A binder for this site on coproheme decarboxylase faced a mixed chemical problem. The surface combined charged side chains, aromatic rings and glycines, spread over helices, strands and loops. Covering nonpolar groups is generally favorable, but any polar group stripped of its water needs a new partner.

The target had this sequence: MSDQAQRPEQAASTTPSEYRPTHASPVMGERERENDTFYYTLWTVFRRGDSGEDRSEGAEAFDTLVEELKAQGVTLRGAYDVSAMREDADVMVWLHGPTFEGLQAAVRQIRRTYLFDGAEIAWSSFGVHREAEFAKDHSPAFARGAEPLEWLTVYPFVRSHDWYILDPKERGKMLRDHGILGRDFPNVLANTVAAFALGDYEWMIALEAPDVIDLVDMMRHLRYTEARNHVREETPFYTGKRITTAQIAEVLR

The starting design was a helical minibinder of 64 residues: SDEDDDEREDILQEFLKYLQELVDDYKEHGNIDMFIIGATFFMLLFADQGFSKEGEEFLKKELS

Here is the predicted structure of the unmutated complex.
């Protein structure tokens, strides 16, 4: 019995003494990075109320609220006419800022305006971008301050159950092939943000283009890669044109 | 072990190869925002294998 200490490696080959995960998670490495900047974003889709009331008189007060929010660091990137593309959606509002709670408060303030009186939230999703200092120019368009484009589509993205534990080399190849297909759409601005725990999705994607046909063609084009096999959720889509405050009153009417 | 180090190095070189191919296509076509989509998920793969520093240094050099 006292001779067991001579060759411990031989005994370990057939009896596991401790569990070790087969794949490393990136989360702990990201949490240890100090001085990261976080950009928070929120898409909120409103359904119009039943009154048919012309609330265009509320436009000035809404524009005043937008300026007050901006002074607090909360930006309205745009409002979008998403009506008729889905039965329960009319106006999508895109906010971003330095905190989640600031965005929550901003939505409450928007809901309290005369312009949005009677409108109800049909859908919403948060996202967060963690900026690496040297990658600023390759951050999401909203985080780097790119001018908004006329058309927007917003949709969630959830990987297959096994995606994160696939062979890393196979994931890399699929991501390379997917990224190459995007080269044919140089006028599209992309916004990919993490959504884990912020709703039911893993990622939120917002694509902006000068022409809605670029968005249609791009989404069809991106279907032709093996990476597509590793998507288990990619709905709903909200697509619409960027509109003025006066147009919000018309769409919500 | 030495075998684990060789495998980690092989993975890193393959990631760098694929990322370089993507960057080269990006530079040729000038589609900065589509590269961000691809690079985001690639940086997660780098972190997954403990290569966050190497990935960030590569992008800093290639996209400066």
């Amino acid at each position: 019995m006292s001779d067991q200490a001579q060759r411990p490696e031989q005994a370990a080959s057939t009896t596991p003494s401790e569990y070790r995960p087969t794949h490393a998670s990136p989360v702990m490495g990201e949490r240890e990075r100090e001085n990261d900047t976080f950009y928070y974003t929120l898409w909120t889709v409103f359904r119009r109320g039943d009154s048919g009331e012309d609330r265009s008189e509320g436009a000035e007060a809404f524009d005043t609220l937008v300026e007050e929010l901006k002074a607090q660091g909360v930006t309205l990137r745009g409002a979008y006419d998403v009506s008729a593309m889905r039965e329960d959606a009319d106006v999508m509002v895109w906010l971003h800022g330095p905190t989640f709670e600031g965005l929550q408060a901003a939505v409450r303030q928007i809901r309290r305006t005369y312009l949005f009186d009677g409108a109800e939230i049909a859908w919403s999703s948060f996202g967060v971008h963690r900026e690496a200092e040297f990658a600023k120019d390759h951050s999401p368009a909203f985080a780097r301050g790119a001018e908004p484009l006329e058309w927007l589509t917003v949709y969630p993205f959830v990987r297959s159950h096994d995606w994160y534990i696939l062979d890393p080399k196979e994931r890399g190849k699929m991501l390379r092939d997917h990224g190459i297909l995007g080269r044919d759409f140089p006028n599209v601005l992309a916004n990919t943000v993490a959504a884990f725990a912020l709703g039911d999705y893993e990622w939120m994607i917002a694509l902006e283009a000068p022409d809605v046909i670029d968005l249609v063609d791009m989404m069809r084009h991106l279907r032709y890669t093996e990476a597509r096999n590793h998507v288990r959720e990619e709905t709903p889509f909200y697509t619409g044109k960027r509109i003025t405050t006066a147009q919000i009153a018309e769409v919500l009417r | 072990s030495d075998e684990d180090d060789d495998e980690r190095e092989d993975i890193l070189q393959e990631f760098l190869k694929y990322l370089q191919e993507l960057v080269d296509d990006y530079k040729e076509h000038g589609n900065i925002d589509m590269f961000i989509i691809g690079a985001t998920f690639f940086m997660l793969l780098f972190a997954d294998q403990g290569f966050s520093k190497e990935g960030e240094e590569f992008l800093k050099k290639e996209l400066s």

All structures and binding outcomes described here were computed, and none was measured. Each variant made a single change to the running best, which at first was the starting design.

The first variant put isoleucine in place of Asn31, in a binder loop. The starting design could not be placed on the target with confidence, so the asparagine had no assignable partners. Applied to this binder, the change was predicted to be neutral for binding. The placement remained uncertain, leaving no contacts to interpret, and Asn31 stayed.

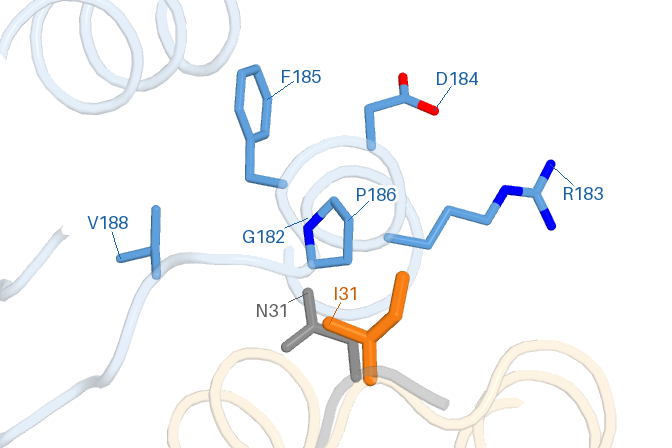
Isoleucine in place of Asn31, near target Arg183, Phe185 and Pro186, with the old side chain gray, the new one orange and target residues blue. Throughout, dashed lines are the polar contacts of just the one model drawn; the text goes by what most predictions agree on, which may be fewer bonds.

Next came asparagine in place of Ile36, in the binder's second helix, where contacts were likewise unknown. The model expected binding to rise. The complex now had a credible arrangement, in which Asn36 lay against target His138 and hydrogen-bonded to the backbone of His138 and Ser139. An amide can satisfy backbone polar groups as a hydrocarbon cannot, which probably helped fix the helix in position. This variant became the running best.

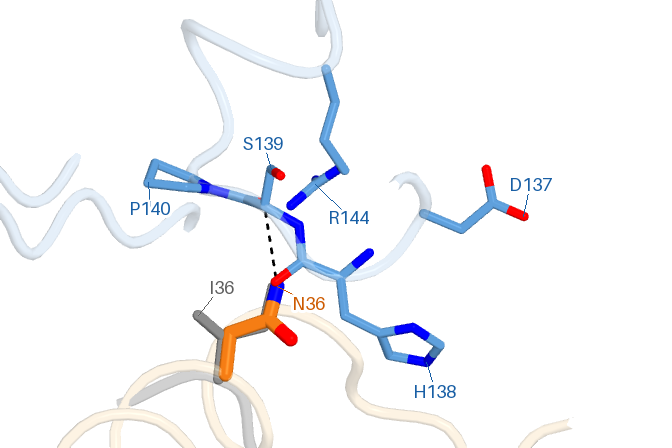
Asparagine in place of Ile36, with target His138 and Ser139.

Leucine was then tried in place of Asp33, in the same helix. The aspartate formed a salt bridge with target Arg144, touched Leu189 and Ala190, and hydrogen-bonded to the Ala190 backbone. The computed verdict was poorer binding. The variant had no reliable placement, plausibly because leucine, though similar in shape, could supply neither the charge nor the hydrogen bond. Asp33 was retained.

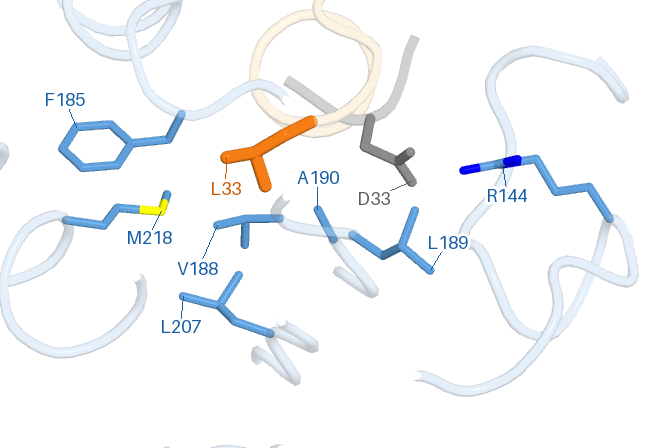
Leucine in place of Asp33, with target Arg144, Leu189 and Ala190.

Two residues along, threonine went in place of Phe35, whose ring rested against target His138. Of the two designs, the better predicted binder was the running best, by a wide margin. The model could no longer settle on a bound arrangement. Threonine is small and a poor helix former, so either lost ring contact or a less stable binder could have been responsible. The change was dropped.

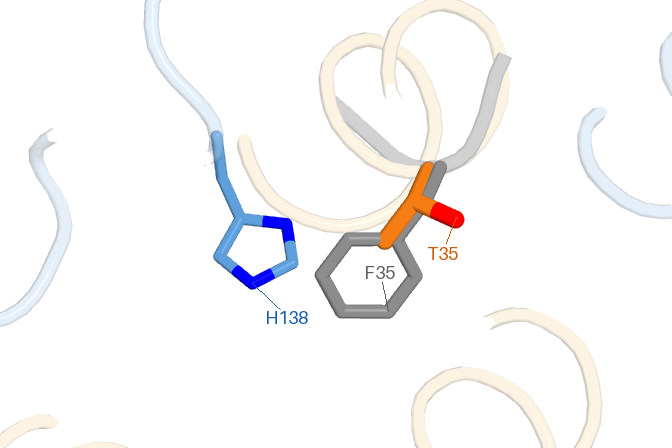
Threonine in place of Phe35, with target His138.

Methionine in place of Phe42 altered the middle of the second helix, where the ring met Gly172, Leu175 and Arg176 on a target helix. The model marked this variant as probably a better binder. Methionine reached the same residues, while binder Thr40 lost contact with target Trp203. The contacts alone did not explain the gain, though a flexible chain may have fitted the surface beside the glycine better than a rigid ring. Met42 was carried forward.

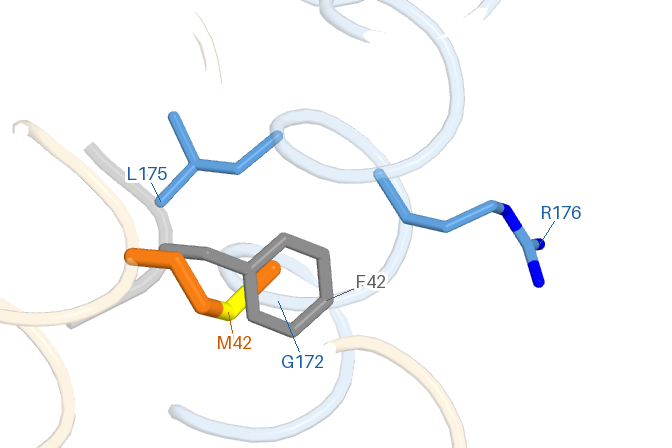
Methionine in place of Phe42, with target Gly172, Leu175 and Arg176.

In the binder's first helix, valine went in place of Ile11, which touched target Pro168 and Lys169. With valine there, predicted binding was about the same as for the running best. The shorter side chain reached only Lys169, suggesting that its contact with the proline mattered little. Ile11 stayed.

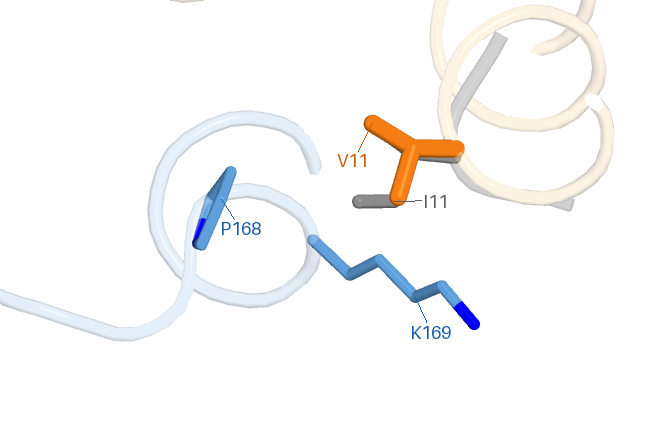
Valine in place of Ile11, with target Pro168 and Lys169.

The third helix received leucine in place of Glu56. The glutamate lay against target Arg31 and Phe134 and formed a salt bridge with the arginine. This change was predicted to be detrimental to binding. Leucine kept only the contact with Phe134. Elsewhere, binder Phe35 regained contact with target His138, and binder Ile11 parted from target Lys169. Losing the arginine was the likeliest cost, and Glu56 was kept.

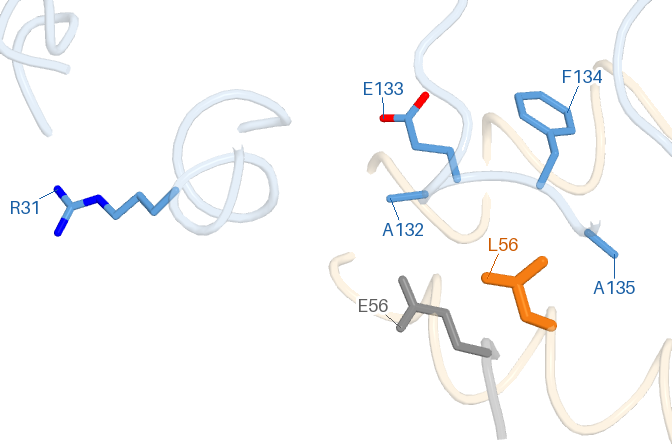
Leucine in place of Glu56, with target Arg31 and Phe134.

The opposite exchange put glutamate in place of Leu44, a second-helix residue touching target Val27 and Trp203. Binding was expected to rise. Glu44 gave up Val27, stayed against Trp203 and added a hydrogen bond to target Tyr164, while binder Thr40 returned to Trp203. Glutamate probably suited this spot because its methylene groups could cover the ring while its carboxylate accepted a hydrogen bond. The change joined the running best.

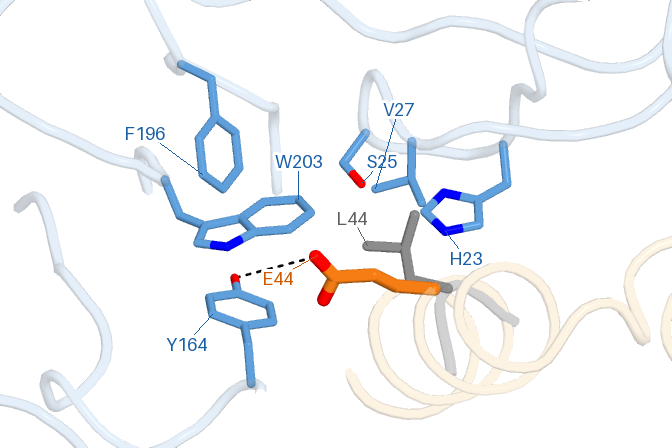
Glutamate in place of Leu44, with target Val27, Tyr164 and Trp203.

Leucine in place of Ser52 enlarged a third-helix residue that only grazed target Gly29. The prediction came out as binding essentially unaffected. Leucine made contact with target Glu30, but a charged loop residue presumably offered little nonpolar surface to bury. Ser52 remained.

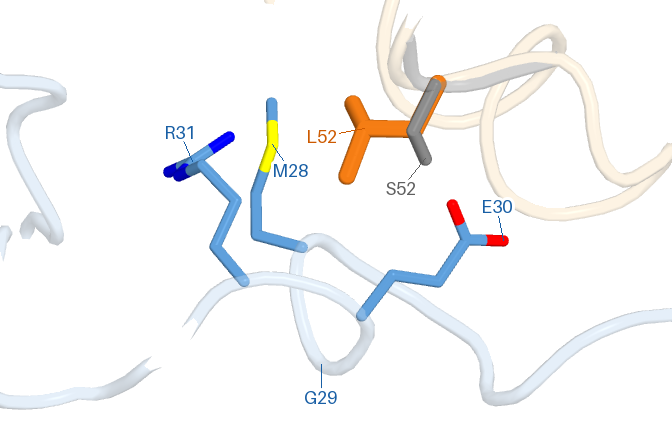
Leucine in place of Ser52, with target Gly29 and Glu30.

Glutamate then went in place of Tyr18, which reached from the first helix across target Gly172, Lys173 and Arg176. Between this variant and the running best, the model favored the running best. Glu18 kept those neighbors and even formed a salt bridge with Arg176. Binder Leu45 gained contact with target Pro168, and binder Asp25 no longer rested against target Arg183. The new charge pair apparently could not repay the loss of a broad aromatic surface, and Tyr18 stayed.

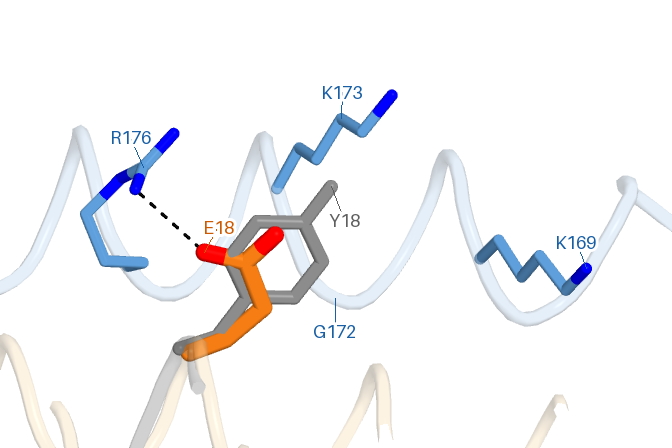
Glutamate in place of Tyr18, with target Gly172, Lys173 and Arg176.

One helical turn away, leucine was tried in place of Phe15, which leaned on target Pro168. The model rated this a probable improvement in binding. Leu15 only brushed Pro168 and Gly172, but binder Leu45 now reached Pro168, and binder Asp25 again drew back from target Arg183. Both shifts had also accompanied the unfavorable Glu18 variant, so they did not by themselves explain the gain. The smaller side chain may have let the helices settle more comfortably. Leu15 was carried forward.

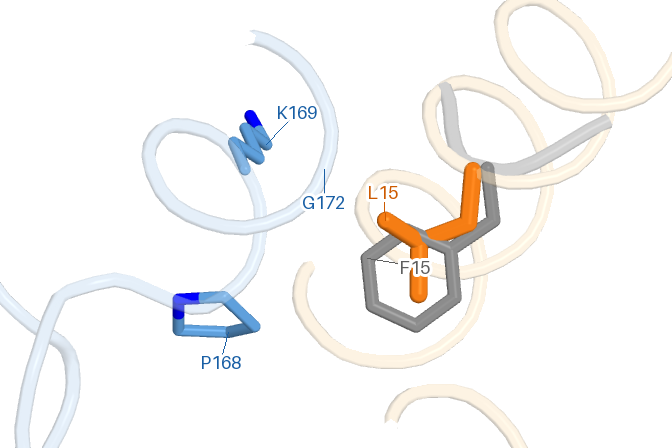
Leucine in place of Phe15, with target Pro168, Lys169 and Gly172.

Glutamate in place of Asp48 lengthened a second-helix acid that touched target Pro26 and formed a salt bridge with Arg171. With this change, modelled binding roughly matched that of the running best. Both interactions survived, and the residue's backbone hydrogen-bonded to that of target Ala24. Binder Asn31 gained contact with target Pro186, but binder Asp10 lost its salt bridge to target Lys169, and binder Thr40 left target Trp203. Gains and losses may have cancelled, and Asp48 stayed.

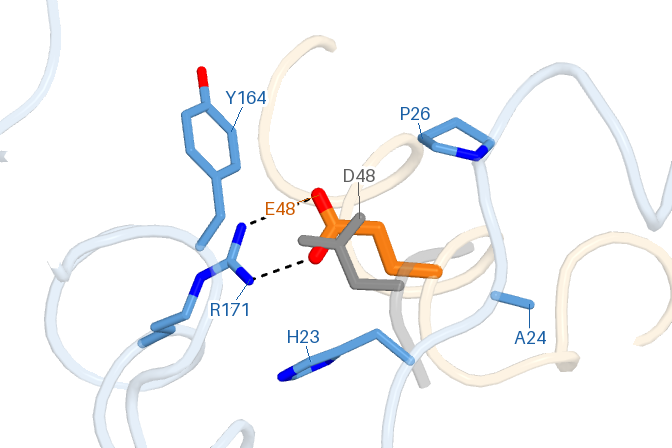
Glutamate in place of Asp48, with target Ala24, Pro26 and Arg171.

At the start of the second helix, serine went in place of Ile32, which had only glancing contact with target Asp137 and Arg144. The change was predicted to be neutral for binding. Serine found no lasting partner, consistent with a peripheral position. Binder Asn36 gained a hydrogen bond to target His138 and lost the one to the Ser139 backbone, while binder Asn31 met target Pro186 and binder Thr40 lost target Trp203. Ile32 was retained.

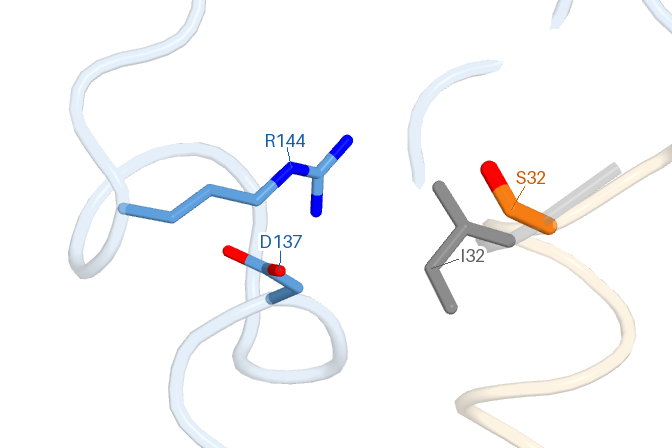
Serine in place of Ile32, with target Asp137 and Arg144.

Glutamate was also tried in place of Asp10, a first-helix residue paired with target Lys169. The model expected binding to hold. Glu10 preserved the salt bridge, although binder Glu14 lost its own to the same lysine. Having a negative charge nearby seemed to matter more than its exact reach. Asp10 remained.

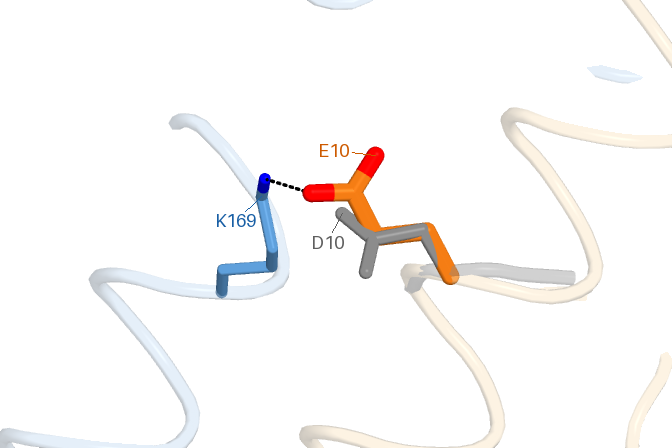
Glutamate in place of Asp10, with target Lys169.

Tyrosine in place of Met34 brought a ring to a second-helix position touching target Gly182, Val188 and Met218. The computed result was little change in binding. Tyrosine kept Gly182 and Met218 and traded Val188 for Gly179 and Leu181, so this patch appeared to accept either large, mostly nonpolar side chain. Met34 stayed.

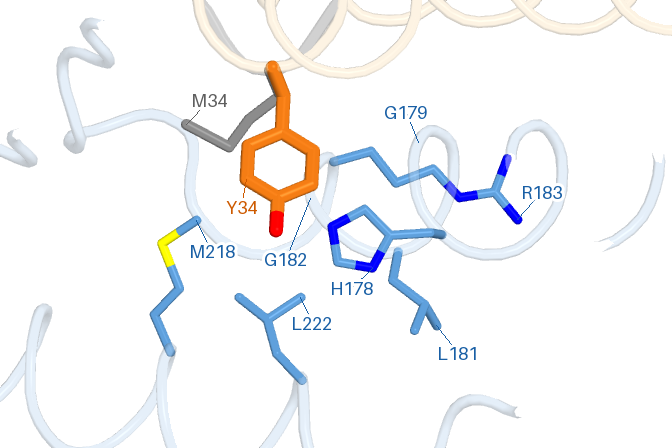
Tyrosine in place of Met34, with target Gly179, Leu181, Gly182 and Met218.

Tryptophan went in place of Arg8, a first-helix residue with no consistent target partner. Neither the variant nor the running best was predicted to be the clearly better binder. The indole reached target Tyr19, but this contact lay outside the main site and apparently added little. Arg8 was kept.

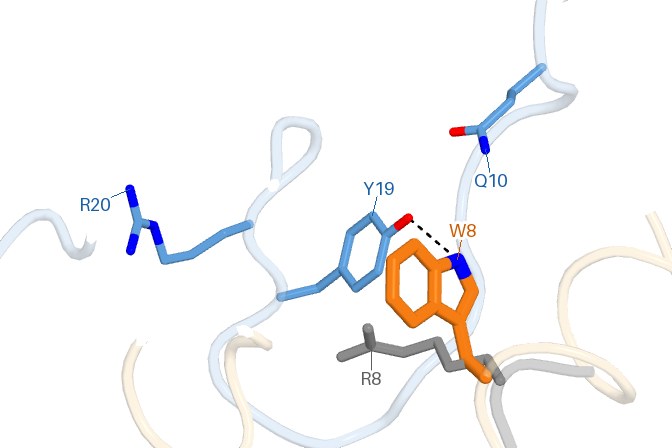
Tryptophan in place of Arg8, with target Gln10, Tyr19 and Arg20.

Phenylalanine was tried in place of Leu45, which projected from the second helix toward target Pro168, Arg171 and Leu175. With the ring there, predicted binding was far weaker than for the running best. Phe45 kept those partners and added Gly172, but binder Phe41 lost target Leu175 and binder Met42 lost target Gly172. The extra bulk probably crowded its neighbors off the target helix. Leu45 stayed.

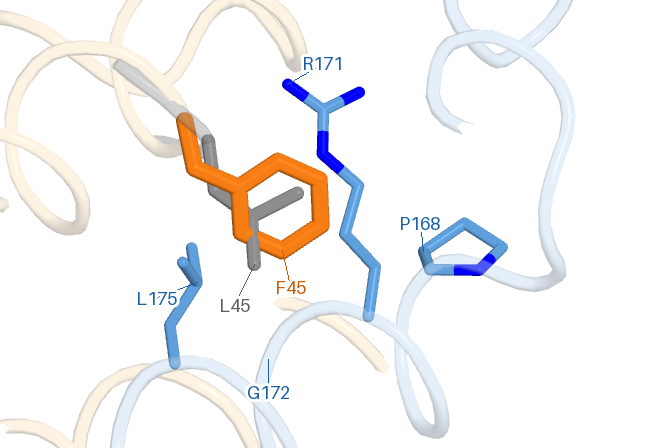
Phenylalanine in place of Leu45, with target Pro168, Arg171, Gly172 and Leu175.

The best design overall combined leucine in place of Phe15, asparagine in place of Ile36, methionine in place of Phe42 and glutamate in place of Leu44. It was predicted to bind far better than the start, and its interface was modelled with confidence.

Its sequence was: SDEDDDEREDILQELLKYLQELVDDYKEHGNIDMFNIGATFMMELFADQGFSKEGEEFLKKELS

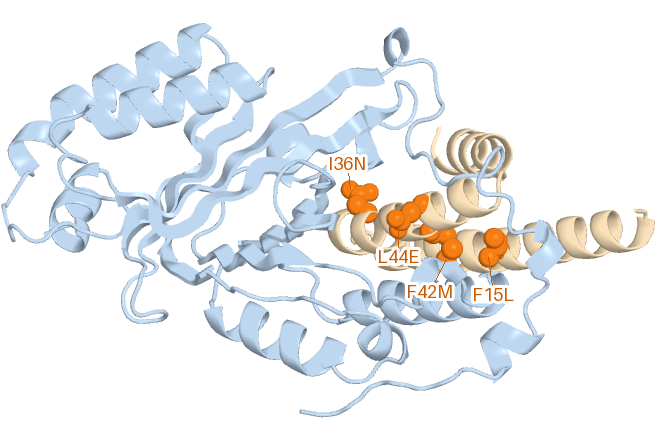
The final complex, with the target pale blue, the binder pale orange and the side chains that differ from the start shown as orange spheres.

The predictions favored a binder whose second helix carried the center of the interface with closely fitted nonpolar side chains. Binder Phe41 sat among target Phe157, Leu175, Thr192 and Trp203, although no alternative was tried there. Binder Met42 and Leu45 covered the target helix around Leu175, with Leu15 alongside, and at all three positions the model preferred the aliphatic side chain to phenylalanine. Rings had their uses elsewhere in the binder: tyrosine was favored over glutamate at position 18, phenylalanine was strongly favored over threonine at 35, and position 34 took methionine or tyrosine.

Around that center, the predictions favored polar groups with specific partners. These were an amide at binder position 36 for the target backbone at His138 and Ser139, and acids at binder positions 33, 44 and 56 for target Arg144, Tyr164 and Arg31, respectively. Either acid served at binder positions 10 and 48, opposite target Lys169 and Arg171. Added nonpolar bulk at the margins brought no predicted benefit. The changes to avoid were replacing a paired acid with leucine, giving up the binder's rings at 18 or 35 for smaller polar groups, and forcing a ring into position 45.